Interviewer: The target is an HMA domain-containing protein from bacteria, with this sequence: MNRHLISALALLTLPTAAVAAPERSTSFKVGNLTCPTCPIAVKTAMSRVPGVSRVTVDFTTKVATVTYDPARATPTAIAAASTKVGYPARIAAR
The starting binder, an 84-residue minibinder, is the first template: QSPIEQFYINLELVLDELKNQGAPDDWIKMAKKEFEDKGDDIRDSYENGKLSEKETREKIEALQQELVEFYEYFEEQKNNQKSQ

In silico complex, binder last:
Amino acid sequence: MNRHLISALALLTLPTAAVAAPERSTSFKVGNLTCPTCPIAVKTAMSRVPGVSRVTVDFTTKVATVTYDPARATPTAIAAASTKVGYPARIAAR
Amino acid sequence: QSPIEQFYINLELVLDELKNQGAPDDWIKMAKKEFEDKGDDIRDSYENGKLSEKETREKIEALQQELVEFYEYFEEQKNNQKSQ
Repeated sequence: MNRHLISALALLTLPTAAVAAPERSTSFKVGNLTCPTCPIAVKTAMSRVPGVSRVTVDFTTKVATVTYDPARATPTAIAAASTKVGYPARIAAR
Repeated sequence: QSPIEQFYINLELVLDELKNQGAPDDWIKMAKKEFEDKGDDIRDSYENGKLSEKETREKIEALQQELVEFYEYFEEQKNNQKSQ
């Protein structure tokens, strides 16, 4: 049985390039979160930034947490996207 | 931005999110018209002196609540379709 040679063919099936580049998460303090659709609006605006993969907005703490590819997106661009649609955002201290 | 202006901005962003989640274009067009018409009615009433600033904020907040409920309804329907 050639079952040992199947290991040599595994070289053709290794998805070593599938190791995702490290993403970063940055939190933002967000102003004007005073309405029930406000978190959705912030999420949509921040998600439009190329390289953003996840946005969560906590209405109680007024904090948006954003996961992004740092080669494609910056915290400054993400904050600006929210600010442009009426929700001033800045990088949260600590 | 005034509460009326912020409502129209939020409407566009909420509907864009629904479209990104797969809501049909005709459904988006119908929802857009319905919510814009309601926002226009509130704005016109304020500009014509029939609503105070406080009453206008209250009506806009209620309309924002209707919009989030519409969004949540779509999310519930989408999740139920995935089960089938």
Every structure and every effect discussed here is computed, resting on a model's view of the interface, and no experiment has confirmed any of it.

Interviewer: The first trial is V68I, in the binder's helix 3. Does the V68I variant show enhanced predicted affinity over the template?

Designer: No, greatly diminished, by the prediction. In the template, the binder's Val68 packs against Pro36 in a loop of the target. With Ile68 the model no longer settles on a reliable placement for the binder, so there are no contacts to compare. Isoleucine is still nonpolar but larger, so the likely problem is fit rather than polarity. Val68 stays.

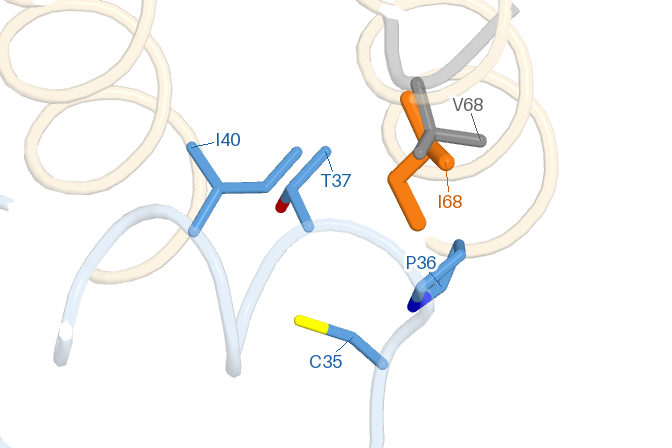
V68I laid onto the earlier design's pose, with the old side chain in gray, the new one in orange and target residues Cys35, Pro36, Thr37 and Ile40 in blue. In every panel, a dashed line is a polar contact in that particular model; the discussion ignores those that don't recur across predictions.

Interviewer: The same position again, this time V68L. Quick sanity check on the predicted binding: gain, loss, or wash?

Designer: Gain, a plain one in the prediction. Leu68 packs on the target's Pro36, just as Val68 does, so the contacts alone don't show where the improvement comes from. Leucine and isoleucine are equally greasy and differ only in where they branch, which suggests that side-chain shape matters at this spot. V68L is carried forward, and the template now has Leu68.

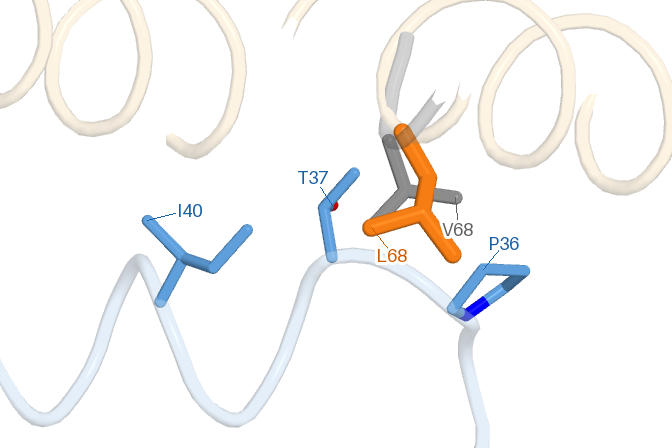
V68L, shown with target residues Pro36, Thr37 and Ile40.

Interviewer: Now to helix 1 of the binder, and D16E. I would like to ask, if you don't mind, whether D16E is bad news for the predicted binding.

Designer: Yes, it's bad news, to a plain but not drastic degree. Asp16 packs on the target's Thr44 and forms a salt bridge with its Arg48. Glu16 is modelled making both of those contacts too, and it carries the same negative charge. The listed contacts therefore don't explain the loss; the longer side chain may simply sit less comfortably. Asp16 stays in the template.

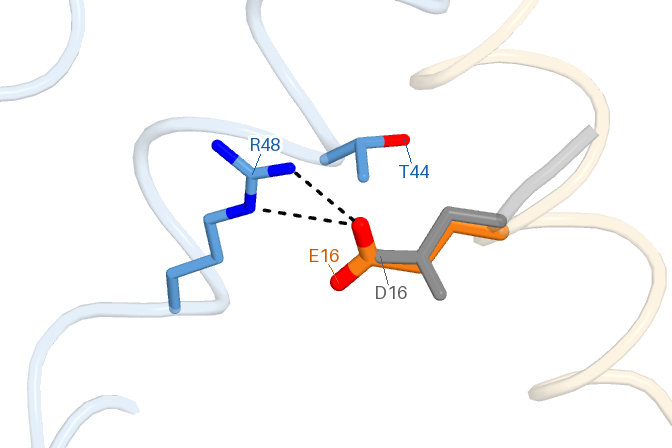
D16E, shown with target residues Thr44 and Arg48.

Interviewer: Next is N10L, also in helix 1. What's the likely effect of N10L?

Designer: Likely a large loss in binding, as predicted. Asn10 hydrogen-bonds to two target residues, Thr37 and Tyr87. Leucine is similar in size but can't form hydrogen bonds through its side chain, and the model finds no dependable placement for this variant. Losing that polar pairing is a reasonable suspect. The template keeps Asn10.

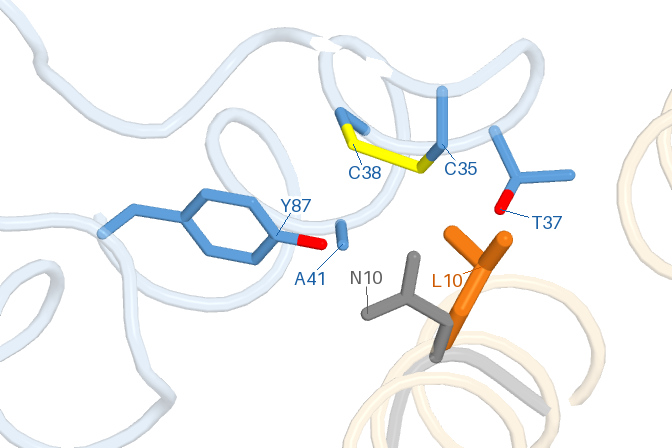
N10L laid onto the earlier design's pose, with target residues Cys35, Thr37, Cys38, Ala41 and Tyr87.

Interviewer: Three residues further along helix 1 is Leu13. Evaluate the effect of L13I on the predicted affinity of the binder for the target.

Designer: Affinity decreases, and by a large margin in the prediction. Leu13 packs on the target's Ala41, Thr44, Ala45 and Val85, while its backbone hydrogen-bonds to Thr44. Ile13 still packs on Ala41, Thr44 and Val85, but the Ala45 contact and the backbone hydrogen bond are gone. Nearby, the binder's Glu12 loses its salt bridge with Arg48, Asp16 its packing on Thr44, and Glu17 its packing on Ile40. Since greasiness is unchanged, the altered shape probably shifts how this stretch of helix sits. Leu13 remains.

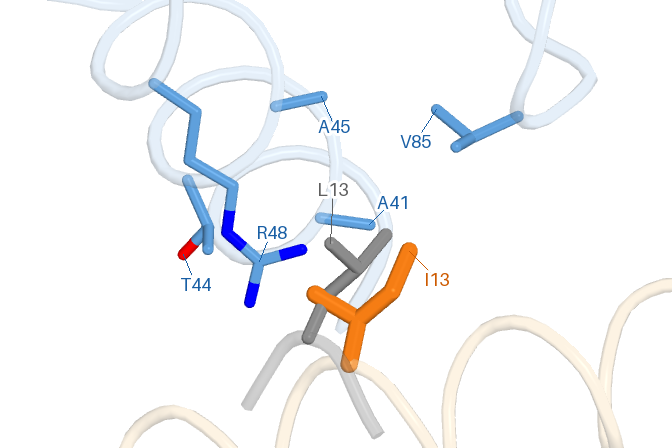
L13I, shown with target residues Ala41, Thr44, Ala45, Arg48 and Val85.

Interviewer: One turn on, the change is E17S. Does the E17S variant show enhanced predicted affinity over the template?

Designer: No, it is strongly diminished in the prediction. Glu17 packs on the target's Ile40 and forms a salt bridge with Lys43. Serine is much shorter and uncharged, and the model can't place the variant with any confidence. Lost reach is one plausible reason, lost charge another, and this trial can't separate them. Glu17 stays.

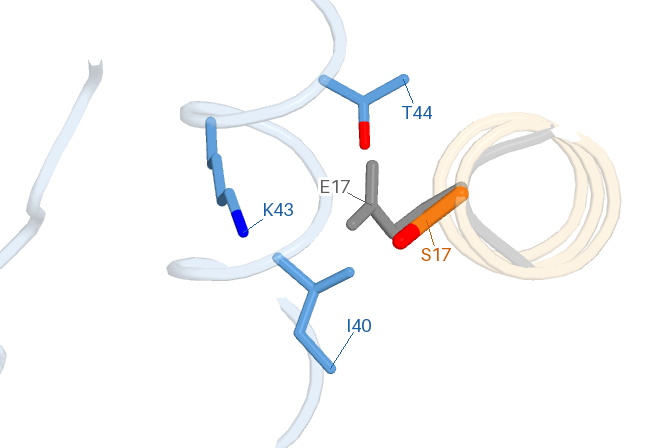
E17S laid onto the earlier design's pose, with target residues Ile40, Lys43 and Thr44.

Interviewer: Back to helix 3 for Q64R. Quick sanity check on the predicted binding: gain, loss, or wash?

Designer: Loss, and a large one by the prediction. Gln64 packs on the target's Pro36 and hydrogen-bonds to Thr37. Arginine is longer and positively charged, and with it the model has no trustworthy arrangement of the two chains. The added bulk or the charge may be unwelcome here. The template keeps Gln64.

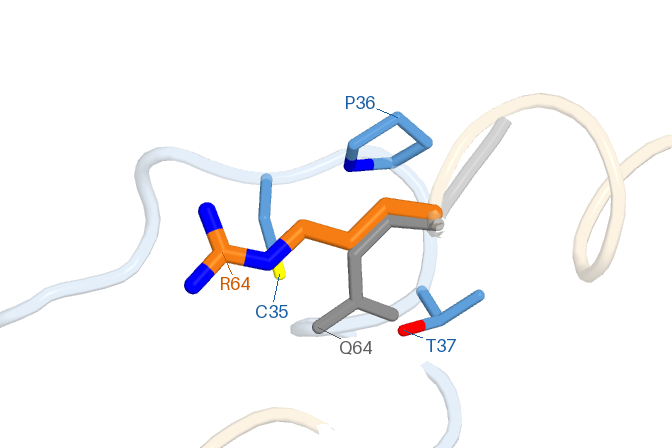
Q64R laid onto the earlier design's pose, with target residues Cys35, Pro36 and Thr37.

Interviewer: A different replacement at that position, Q64D. I would like to ask, if you don't mind, whether Q64D is bad news for the predicted binding.

Designer: No, it's good news: a plain predicted gain. Asp64 packs on the target's Cys35, Pro36 and Thr37, where Gln64 packs only on Pro36. It keeps a hydrogen bond to Thr37 and adds one to that residue's backbone. A short, acidic side chain seems to suit this polar spot, and the extra contacts fit the improvement. Q64D is carried forward, so the template now has both Leu68 and Asp64.

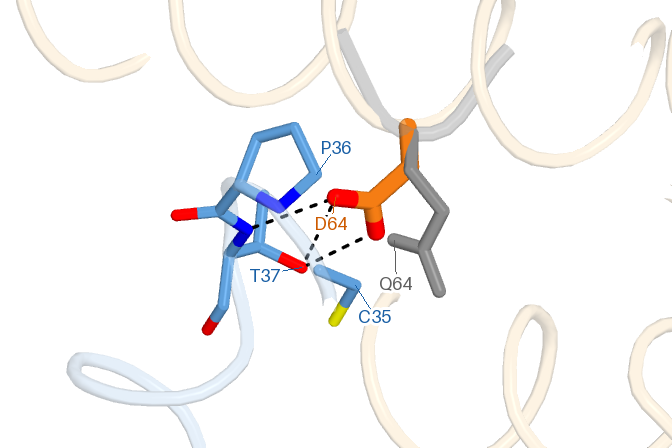
Q64D, shown with target residues Cys35, Pro36 and Thr37.

Interviewer: Staying in helix 3, what's the likely effect of E61M?

Designer: Likely no real change in the predicted binding. Glu61 packs on the target's Pro36. Met61 does the same and also touches Cys35, yet that extra contact brings no visible benefit. Swapping a charged side chain for a nonpolar one costs nothing either, so the charge appears to matter little here. Glu61 stays in the template.

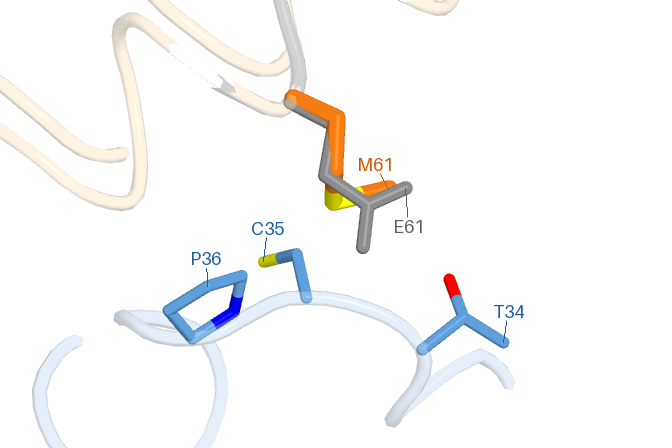
E61M, shown with target residues Thr34, Cys35 and Pro36.

Interviewer: Leu13 comes up again, now as L13E. Evaluate the effect on the predicted affinity of the binder for the target.

Designer: Affinity decreases sharply in the prediction. Glu13 gains a salt bridge with the target's Arg48, but of Leu13's packing only the contact with Ala41 survives, and the backbone hydrogen bond to Thr44 disappears. The binder's Asn10 also loses its packing on Ala41, Glu12 its salt bridge with Arg48, and Glu17 its salt bridge with Lys43. A charged side chain is probably a poor match for a largely nonpolar patch, and the new salt bridge doesn't make up for it. Leu13 stays.

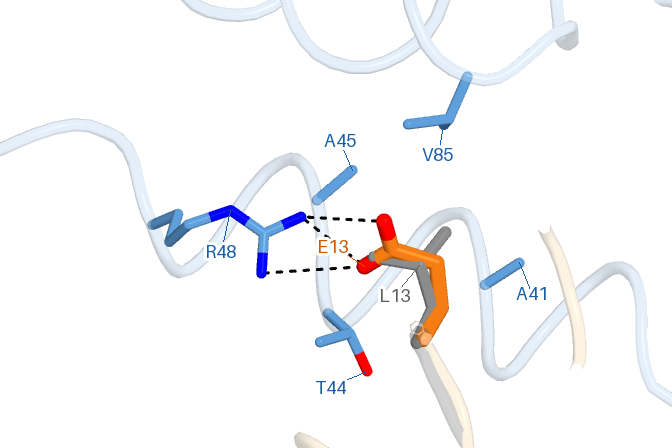
L13E, shown with target residues Ala41, Thr44, Ala45, Arg48 and Val85.

Interviewer: And position 17 returns as E17Q. Does the E17Q variant show enhanced predicted affinity over the template?

Designer: No, comparable in the prediction. Gln17 gives up Glu17's salt bridge with the target's Lys43, but it still packs on Ile40, and it adds packing and a hydrogen bond at Thr44. Glutamine is about as long as glutamate but uncharged, so the charge seems dispensable here. That makes serine's shortness the likelier trouble in E17S. With no gain, Glu17 is kept.

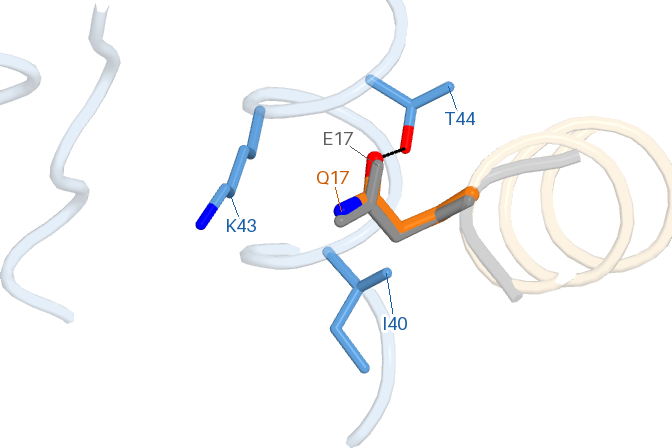
E17Q, shown with target residues Ile40, Lys43 and Thr44.

Interviewer: Asp64 is now in the template, and the change is D64M. Quick sanity check on the predicted binding: gain, loss, or wash?

Designer: Loss, a large one in the prediction. Asp64 packs on the target's Cys35, Pro36 and Thr37 and hydrogen-bonds to Thr37, both to its backbone and to the residue itself. Methionine's side chain is longer and nonpolar, so it offers no comparable hydrogen bonding, and the model reaches no firm placement. Losing those polar contacts probably hurts. Asp64 stays.

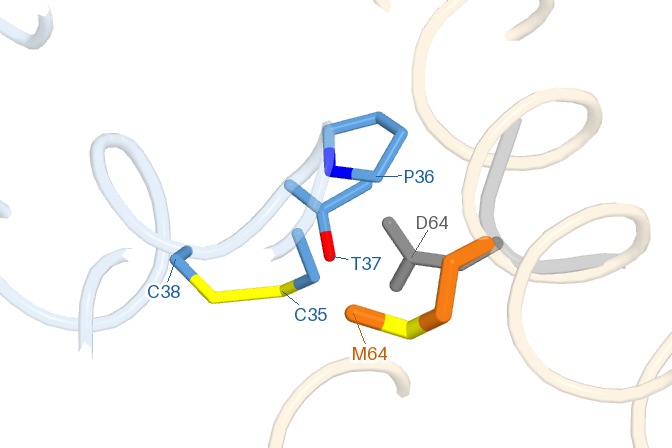
D64M laid onto the earlier design's pose, with target residues Cys35, Pro36, Thr37 and Cys38.

Interviewer: Position 61 again, with a large aromatic: E61W. I would like to ask, if you don't mind, whether E61W is bad news for the predicted binding.

Designer: No, neither good nor bad, as far as the prediction shows. Trp61 packs on the target's Pro36, as Glu61 does. Even a much bulkier side chain is tolerated, which suggests that this position has room and few demands. The template keeps Glu61.

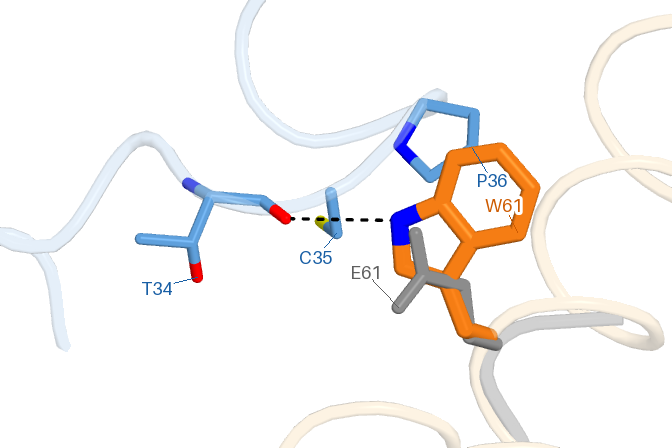
E61W, shown with target residues Thr34, Cys35 and Pro36.

Interviewer: The same aromatic at position 64, then. What's the likely effect of D64W?

Designer: Likely a large loss in predicted binding. Trp64 leaves the model without a convincing placement, so Asp64's packing and its hydrogen bonds to the target's Thr37 can't be counted on. Tryptophan is far larger than aspartate and has no negative charge, and either difference could be to blame. Asp64 stays.

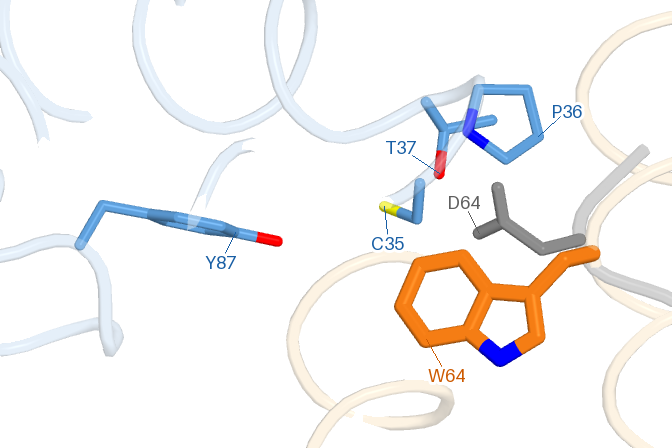
D64W, shown with target residues Cys35, Pro36, Thr37 and Tyr87.

Interviewer: Another try at position 13, L13H. Evaluate the effect on the predicted affinity of the binder for the target.

Designer: Affinity decreases, again by a large margin in the prediction. His13 is modelled packing on all four of Leu13's target neighbors, Ala41, Thr44, Ala45 and Val85, and it adds a hydrogen bond to Arg48. What goes missing is the backbone hydrogen bond to Thr44. That loss, or placing a more polar side chain against a mostly nonpolar patch, may explain the drop. Leu13 remains.

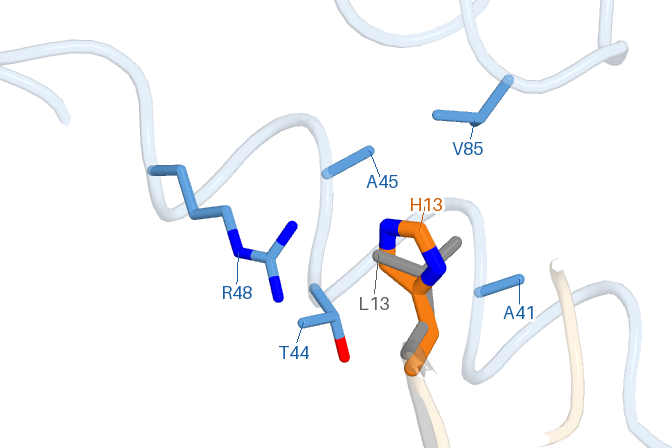
L13H, shown with target residues Ala41, Thr44, Ala45, Arg48 and Val85.

Interviewer: Next to Asp64 in helix 3 is Gln65, and the change is Q65I. Does the Q65I variant show enhanced predicted affinity over the template?

Designer: No, comparable by the prediction. Gln65 packs on the target's Pro36, and Ile65 makes only a marginal contact there. Since weakening that contact costs nothing noticeable, it probably contributes little. Gln65 stays.

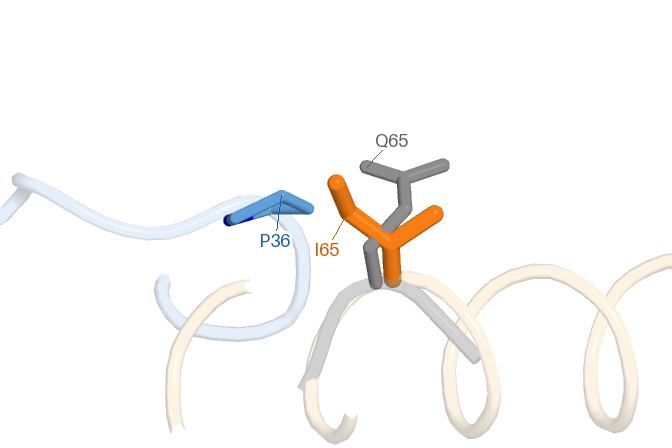
Q65I, shown with target residue Pro36.

Interviewer: In helix 1, E12D shortens an acidic side chain. Quick sanity check on the predicted binding: gain, loss, or wash?

Designer: Wash, in the prediction. Glu12 forms a salt bridge with the target's Arg48, whereas Asp12 holds no lasting contact with the target. The shorter side chain probably falls short. The template's Asp16 also pairs with Arg48, which may be why losing this salt bridge matters so little. Glu12 is kept.

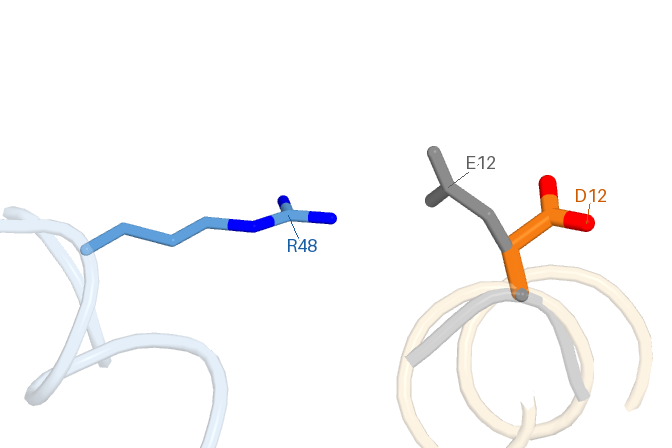
E12D, shown with target residue Arg48.

Interviewer: Position 13 once more, with L13P. I would like to ask, if you don't mind, whether L13P is bad news for the predicted binding.

Designer: Yes, it's bad news, and the predicted loss is large. Pro13 keeps only the packing on the target's Ala41. The backbone hydrogen bond to Thr44 is gone, as are the binder's Glu17 contacts with Ile40 and Lys43. Proline tends to disrupt helices, so a disturbed helix 1 is a likely cause. Leu13 stays.

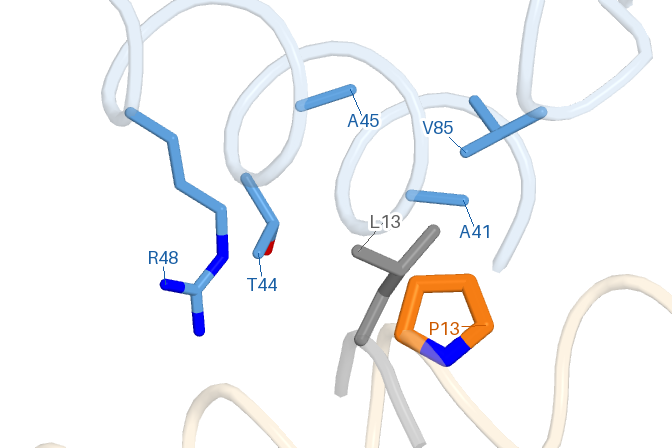
L13P, shown with target residues Ala41, Thr44, Ala45, Arg48 and Val85.

Interviewer: Which design comes out best overall?

Designer: The template carrying V68L/Q64D, which is predicted to bind far better than the starting binder. Its sequence is: QSPIEQFYINLELVLDELKNQGAPDDWIKMAKKEFEDKGDDIRDSYENGKLSEKETREKIEALDQELLEFYEYFEEQKNNQKSQ

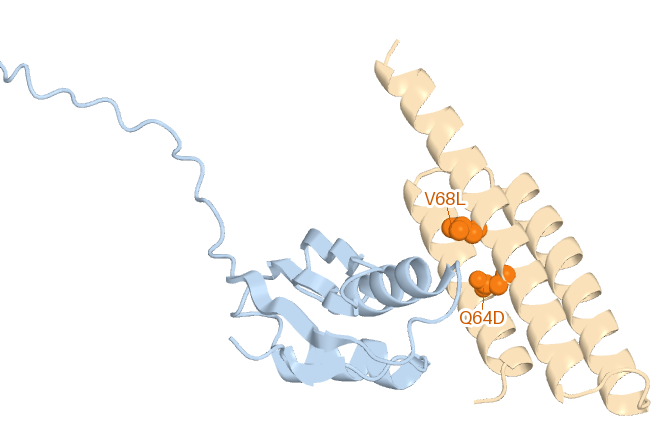
The whole final complex, with the target in pale blue, the binder in pale orange and the side chains that differ from the start as orange spheres.

Interviewer: So what does this target want from a binder?

Designer: The predictions favor two helices that do different jobs. In helix 1, position 13 is the most exacting: it wants leucine, packed among the target's Ala41, Thr44, Ala45 and Val85. Isoleucine, glutamate, histidine and proline all cost a great deal there, and all lose the backbone hydrogen bond to Thr44. Position 10 favors asparagine, which bonds to Thr37 and Tyr87, over leucine. Position 16 prefers aspartate to glutamate, though the contacts don't say why. Position 17 needs a side chain with reach, charged or not; serine is too short.

In helix 3, position 68 favors leucine over valine against Pro36, and isoleucine is best avoided. Position 64 favors a short, acidic aspartate at Thr37; glutamine is second best, while arginine, methionine and tryptophan are all predicted to be very damaging. Positions 61, 65 and 12 tolerate the changes tried, so they offer freedom but, so far, no gain. The broader lesson is that added contacts aren't enough by themselves: new bonds to Arg48 don't rescue a poor residue at position 13.